Side-chain swaps in a minibinder against a DUF2787 protein

The target was a DUF2787 domain-containing protein from Shewanella.

Target sequence: MKIHRETILPLPEPFYELLERQLGALNHPDLNSVTFNYRDPDYSYESGGYHPVEINLYRQDDCWYLNYFTDFAYCGGPFPELEKEMEVLFQEKQVYNSFFGRCYLEHADSQVRLLLENFCNYVEMEVYQVQVSAD

Starting binder sequence: RRRDRRRDRDFDDDFDDIDELIRRFRRRIRRMLRDHPDRDWIRSFIELAANVFEDNEELRREFLEVMYDVFSEAGREDLVEAALEIFGNN

Backbone model:
């Protein structure tokens, strides 16, 4: 299974290869949408850890496309809750950053590249438990 | 005819808004530095900030001053240098 490579912002090839392997492992030829949820079971507001990540892809014409990559973090307060910290909206060519809000993808190129590279490294380090939701 | 020096006081409203904005920037940058201390990550944030404030010289200057202060207080001279490099090259 192949994921369409983004042309406006070149993404790390290991990111595509990782997701292509995960899609192939599902062994479900009729899927049109897949969501991967990556969680560090030791992540907490008090002790830190690796932030949760959610990745969604969709299929069109026998090709897969990146929809979004969302990184979550606990926010402070009397009852810390997980909230979106950064979200890459690949088809909208936008990035949500909790500090600045919505930004153009091309303006956040170094931050997106680092985000994806770090994610790939953490997957290789086996810090996550992975859950899959598909239709 | 008397000069209208009272109109110079419009800056007080701007200063109040700027002071609250500076306090927000400072608090949030401190939190970001605590949660993401890695140099390369903070550098990428500075690059994004430079793009966000590209067309607003006043906010660009104020944001640089806040970064300078916060990174200096944290002993992060590597980040002070990055902020000056990235914002100073515009």
């Amino acid at each position: 299974m192949k994921i369409h490579r983004e042309t406006i912002l070149p993404l790390p090839e290991p990111f595509y290869e990782l997701l292509e392997r995960q899609l192939g492992a599902l062994n479900h030829p009729d899927l049109n949408s897949v969501t991967f949820n990556y969680r560090d079971p030791d992540y907490s507001y008090e002790s830190g850890g690796y932030h949760p990540v959610e990745i969604n892809l969709y299929r069109q014409d026998d090709c897969w496309y990146l929809n979004y990559f969302t990184d979550f973090a606990y926010c402070g307060g009397p009852f810390p809750e997980l909230e979106k910290e950064m979200e890459v909206l690949f088809q909208e060519k936008q990035v949500y950053n909790s500090f600045f809000g919505r930004c153009y993808l091309e303006h956040a190129d170094s931050q997106v590249r680092l985000l994806l590279e770090n994610f790939c490294n953490y997957v290789e380090m086996e810090v996550y438990q992975v859950q899959v939701s598909a239709d | 005819r008397r000069r209208d020096r009272r109109r110079d006081r419009d800056f007080d409203d701007d200063f109040d808004d700027i002071d609250e904005l500076i306090r927000r920037f400072r608090r949030r940058i401190r939190r970001m530095l605590r949660d993401h201390p890695d140099r390369d990550w903070i550098r990428s944030f500075i690059e994004l900030a430079a793009n966000v404030f590209e067309d607003n010289e006043e906010l660009r200057r104020e944001f640089l001053e806040v970064m300078y202060d916060v990174f200096s207080e944290a002993g992060r001279e590597d980040l002070v240098e990055a902020a000056l490099e990235i914002f100073g090259n515009n």

Every structure and outcome here was computed, and none was measured.

1. F25L+E47W. In the starting binder, the first reference, F25 lay against target F99 and E47 hydrogen-bonded to target S110. The calculation strongly disfavored this design. L25 still met F99, but W47 found no lasting partner. The lost hydrogen bond and the lost ring at position 25 may both have mattered.

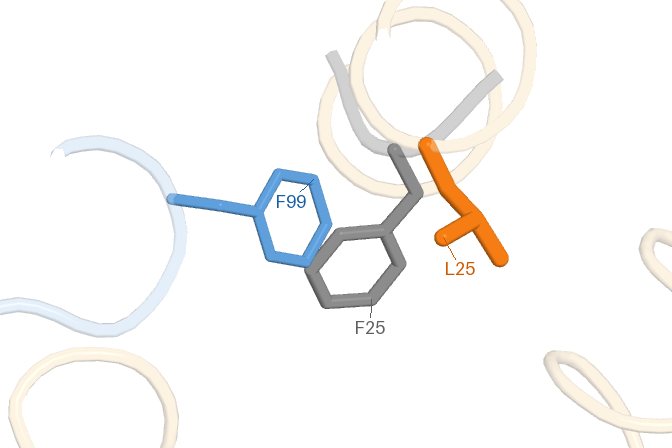
F25L beside target F99, with the old binder overlaid on the new pose, the old side chain gray, the new one orange and target residues blue. Throughout, dashed lines are the polar contacts of just the one model drawn; the text goes by what most predictions agree on, which may be fewer bonds.

2. L48T+F63Y. Binder L48 nestled among target N97, F100, C103, H107 and A108, while binder F63 touched target F99 and F100. The predicted effect was strongly negative. The binder shifted, T48 reached only F100 and A108, and Y63 disengaged, suggesting poorer coverage of the hydrophobic surface.

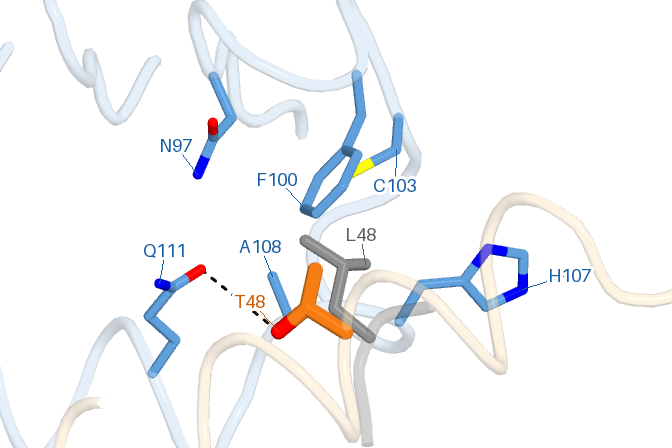
L48T among target N97, F100, C103, H107 and A108.

3. L48I+F63D. These swaps replaced the same binder residues, which converged on target F100 from the second and third helices. They were predicted to be very harmful. No reliable binding mode emerged, possibly because aspartate placed a charge beside aromatic rings.

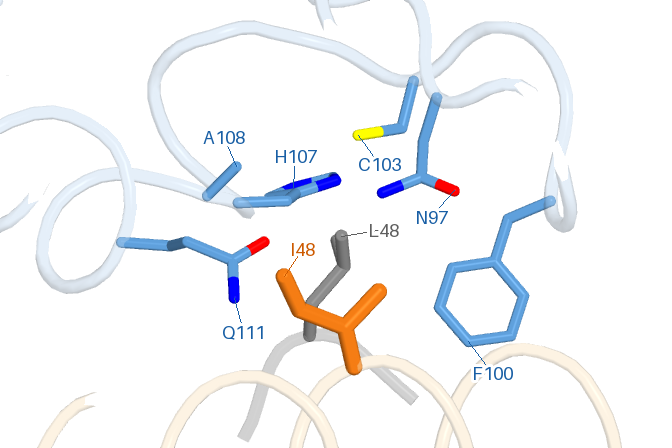
L48I near target N97, F100 and C103.

4. R28K+N51Q. Binder R28 touched target F99 and hydrogen-bonded to the S98 backbone beside it; binder N51 bonded to the backbone of target H107. The swaps were predicted to diminish binding. In a shifted pose, K28 kept F99 and formed a salt bridge with target E85, while Q51 only grazed H107. The contacts alone did not explain the decline.

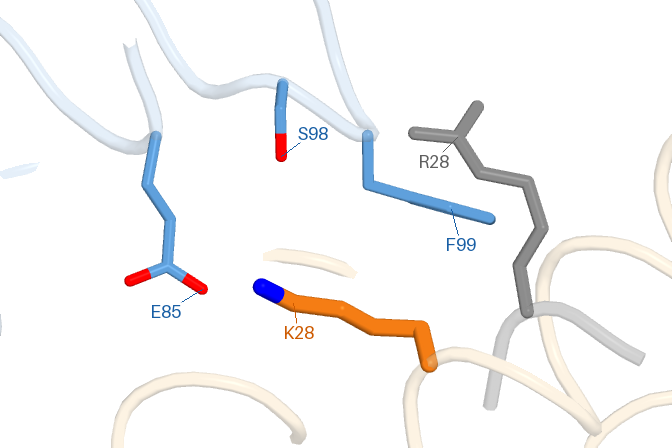
R28K with target E85, S98 and F99.

5. R28L+F63K. Binder R28 and F63 both bordered target F99. The calculation strongly disfavored the design, and could not place it with confidence. Lysine is costly to bury and probably suited the aromatic patch poorly, though leucine also lacked arginine's hydrogen-bonding group.

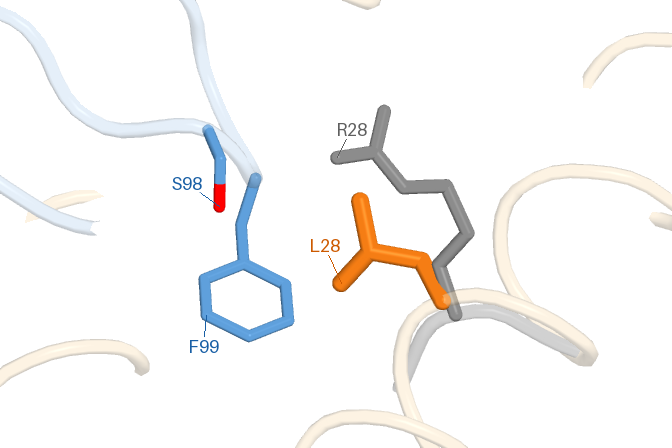
R28L beside target S98 and F99.

6. R28Q+L48N. Binder R28 engaged target S98 and F99, and L48 covered the patch around target F100. The predicted effect was negative. Q28 retained only F99; N48 hydrogen-bonded to target Q111 but left N97, C103 and H107. The new bond apparently did not repay these losses.

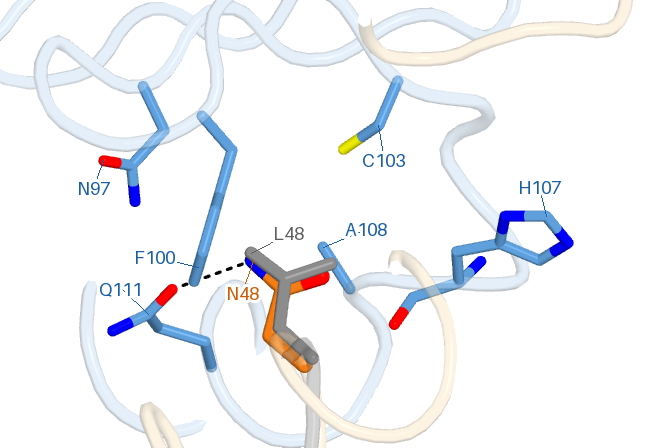
L48N with target F100, A108 and Q111.

7. F25Y+F63W. Both binder phenylalanines rested on target F99, with F63 also meeting target F100. The swaps were predicted to be harmful. W63 kept both partners, but the binder moved and Y25 merely brushed F99. Larger rings may have fitted less neatly.

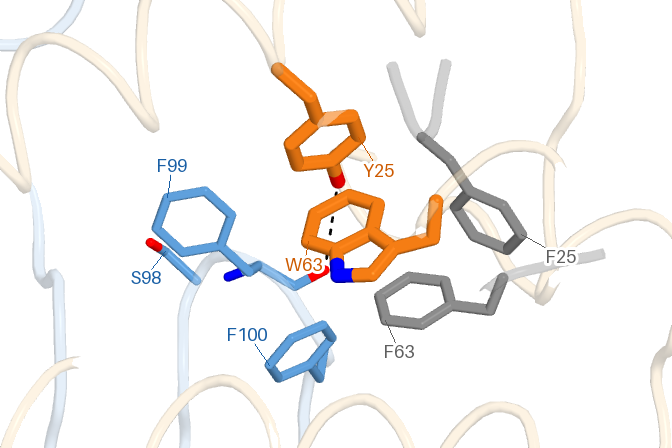
F25Y+F63W around target S98, F99 and F100.

8. F45Q+L48F. On the binder's second helix, F45 covered target F99 and F100, and L48 also adjoined F100. Binding was predicted to diminish sharply. In an altered pose, Q45 hydrogen-bonded to target N97 and Q111, while F48 stayed on F100. Polar bonds seemed a poor substitute for the ring packing of F45.

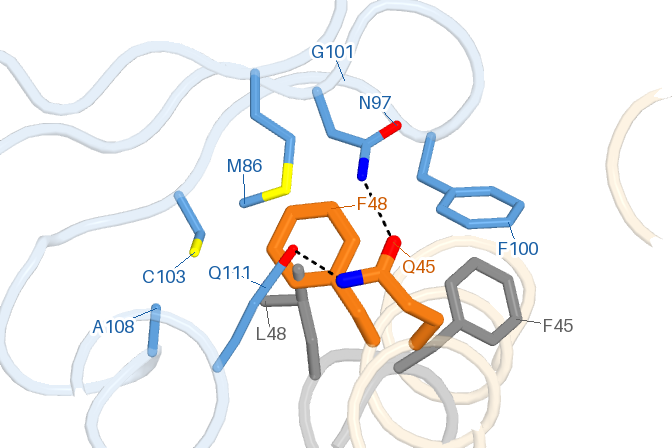
F45Q+L48F among target N97, F100, C103 and Q111.

9. A49K+F53I. Binder A49 and F53 both sat against target F100. This design was heavily disfavored by the calculation. Its placement was uncertain, perhaps because a long, charged lysine could not occupy an alanine's space.

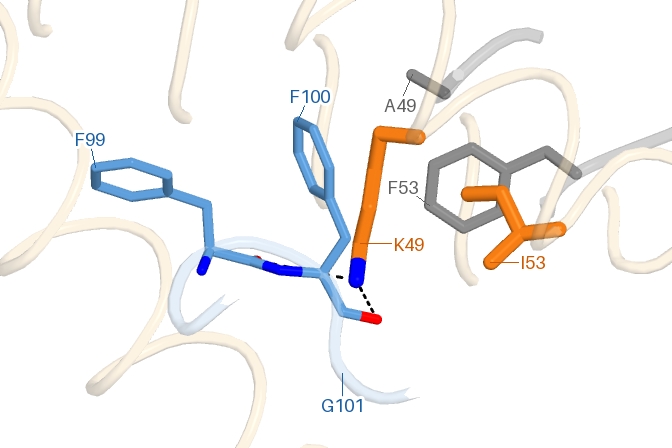
A49K+F53I near target F99, F100 and G101.

10. A49S+F63Y. Binder A49 touched target F100, and F63 spanned target F99 and F100. The predicted effect was strongly negative. The new residues kept those partners, so the contacts offered no explanation; burying the added hydroxyls may have been costly.

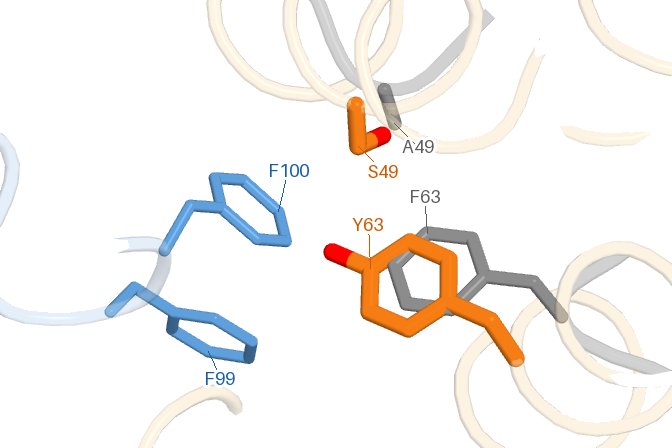
A49S+F63Y against target F99 and F100.

11. S44L+N51Q. Binder S44 lay against target S110 and Q111, and N51 bonded to the backbone of target H107. The swaps were predicted to boost binding, and this design became the reference. L44 additionally reached target L114, while Q51 made no steady contact. The pose shifted, bringing binder L21 and R24 onto target F99 and pairing binder R28 with target E85. Added hydrophobic packing was a plausible cause, although neither swap was tested alone.

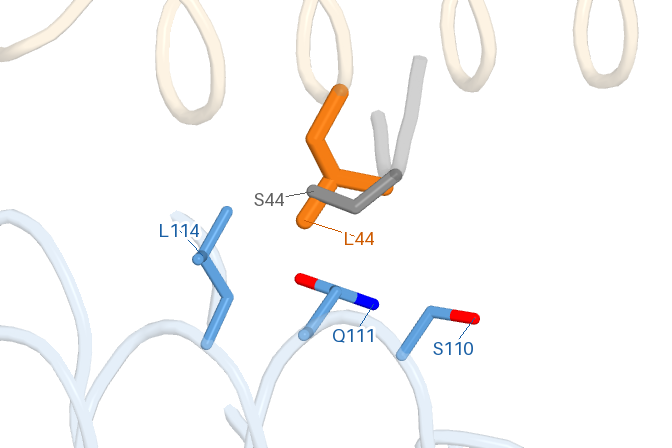
S44L with target S110, Q111 and L114.

12. L44K+A49Q. In the new reference, L44 met target S110, Q111 and L114, and A49 met target F100. The pair was predicted to be very harmful. No dependable pose was found, consistent with long polar side chains disrupting nonpolar contacts.

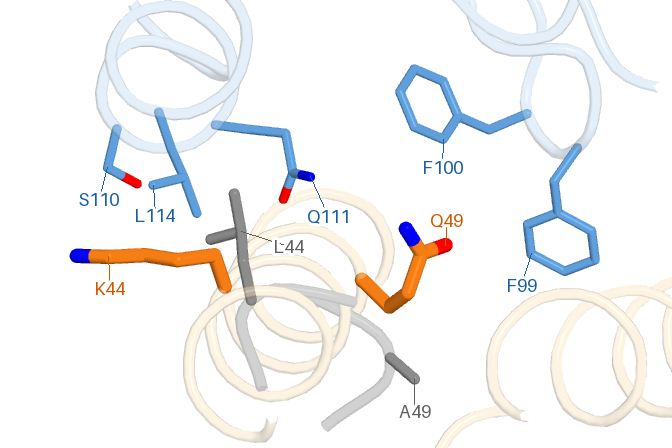
L44K+A49Q near target F100, S110, Q111 and L114.

13. R24W+L48Y. Binder R24 leaned on target F99, and L48 now touched target F100 and Q111. The calculation strongly disfavored the design. W24 kept F99 and Y48 met target F100 and C103, but the binder moved, breaking its links to target E85 and Y43. The added bulk may have displaced it.

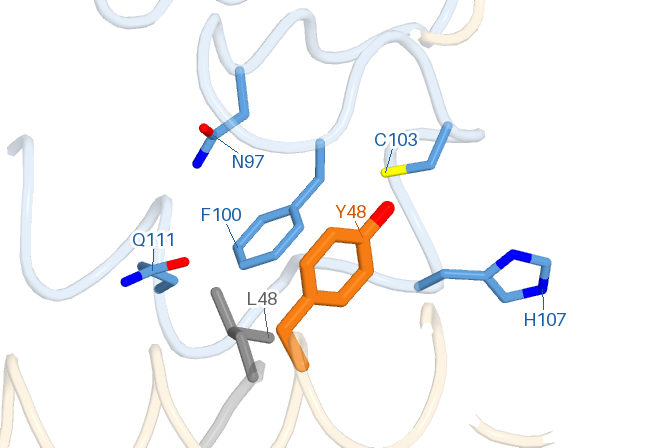
L48Y among target F100, C103 and Q111.

14. D38S+L48Q. Binder loop residue D38 skimmed target N118 and Y122, while L48 contacted target F100 and Q111. Binding was predicted to diminish. S38 hydrogen-bonded to N118, and Q48 kept its neighbors while bonding to Q111. As with asparagine, an amide at position 48 may have cost more in shedding water than its bond returned.

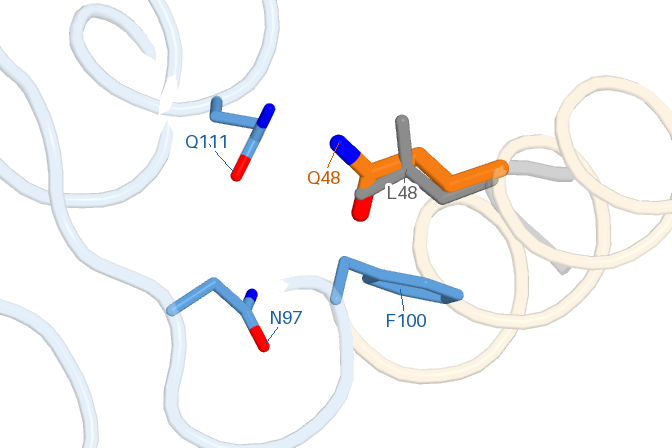
L48Q beside target N97, F100 and Q111.

15. W41I+L44I. Binder W41 lay across target M86, L114 and L115, with binder L44 sharing L114. The predicted effect was strongly negative. In a shifted pose, I44 took over that patch and I41 only grazed target N118 and Y122. Isoleucine probably could not replace tryptophan's broad surface.

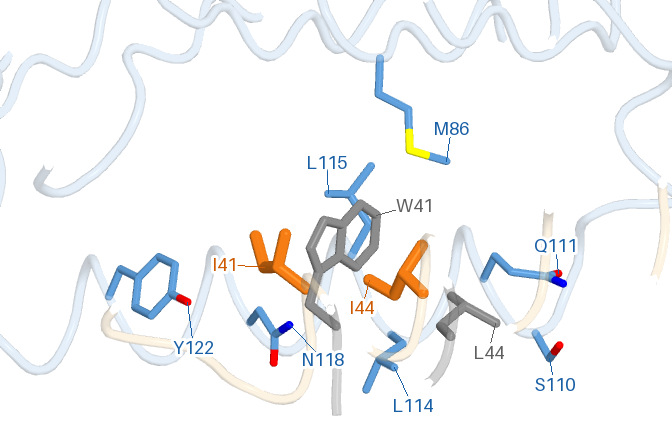
W41I+L44I with target M86, L114, L115, N118 and Y122.

16. D35L+L44R. Binder D35 hydrogen-bonded to target Y43 and H51, and L44 reached target L114. These swaps were predicted to be very harmful. The binder shifted, L35 made only glancing contacts, and R44 lost L114. Each side chain seemed to have the opposite polarity to what its site preferred.

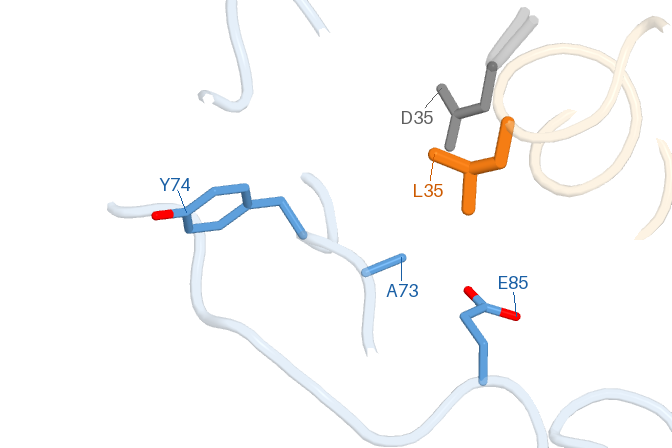
D35L near target A73, Y74 and E85, with the old binder overlaid on the new pose.

17. D35S+D38N. Binder D35 held target Y43 and H51, while D38 lightly touched target N118 and Y122. Binding was predicted to diminish greatly. The pose changed, with S35 bonding backbone to backbone with target G48, and N38 bonding to Y122. These links apparently could not replace those of the D35 carboxylate.

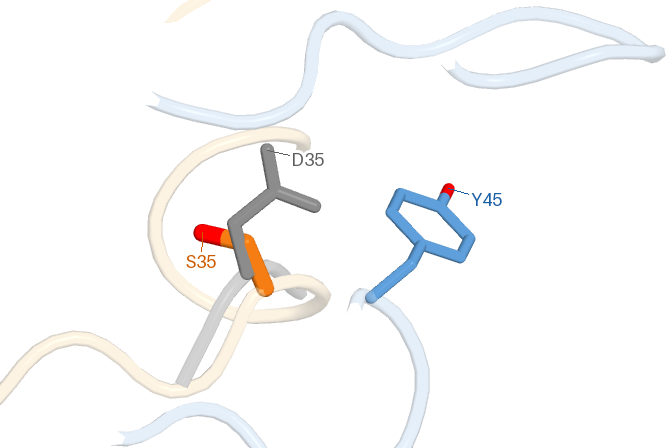
D35S near target Y45, with the old binder overlaid on the new pose.

18. A49M+V52S. Binder A49 and V52 both abutted target F100. The design was strongly disfavored by the calculation. Both new residues kept F100 and M49 added target F99, but the binder moved and its D35 lost target Y43. Crowding by methionine or the polarity of serine could have been responsible.

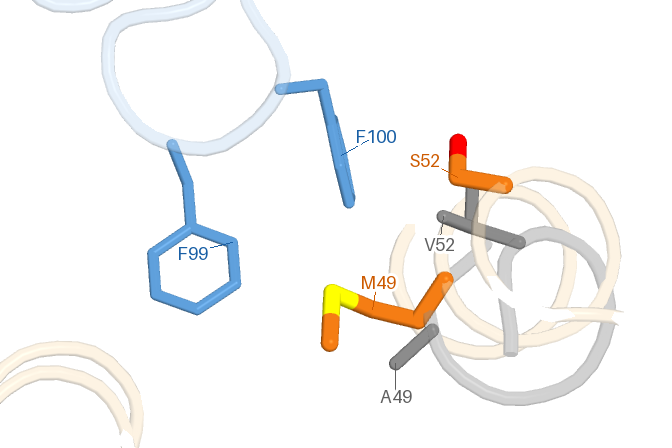
A49M+V52S against target F99 and F100.

19. M32Q+P37R. Neither M32, in the binder's first helix, nor P37, in the following loop, had a steady target partner. The swaps were predicted to be helpful, and the design became the reference. Q32 remained unengaged, whereas R37 hydrogen-bonded to target H51 and formed salt bridges with target D71 and E85. Binder R28 lost its own bridge to E85. Charge complementarity was the likely benefit, though a contribution from Q32 could not be excluded.

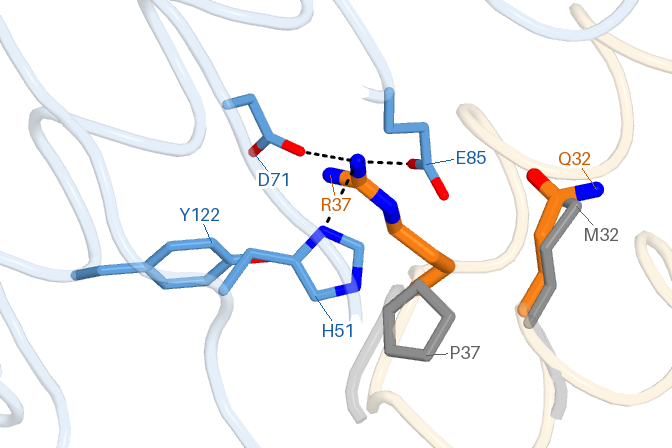
M32Q+P37R with target H51, D71, E85 and Y122.

The best design carried M32Q+P37R+S44L+N51Q. The calculation strongly favored it over the start and modelled its interface with confidence.

Final binder sequence: RRRDRRRDRDFDDDFDDIDELIRRFRRRIRRQLRDHRDRDWIRLFIELAAQVFEDNEELRREFLEVMYDVFSEAGREDLVEAALEIFGNN

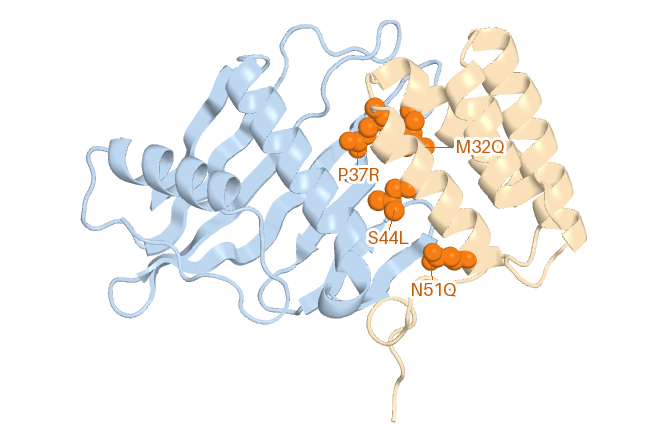
The final complex, with the target pale blue, the binder pale orange and side chains that differ from the start as orange spheres.

The predictions favored a close, largely nonpolar fit around target F99 and F100, supplied by binder F25, F45, L48, V52 and a small A49. Every design that replaced binder F63 also fared worse. The target's M86, L114 and L115 patch suited the broad ring of binder W41, with leucine alongside at position 44. The polar region suited an aspartate at binder position 35, for target Y43 and H51, and an arginine at 37, for target D71 and E85.

Because swaps came in pairs, these preferences remain inferences. The predictions argued against polar or bulkier side chains around the target's phenylalanines, positive charge at binder position 44, and giving up hydrophobic packing merely to gain a hydrogen bond.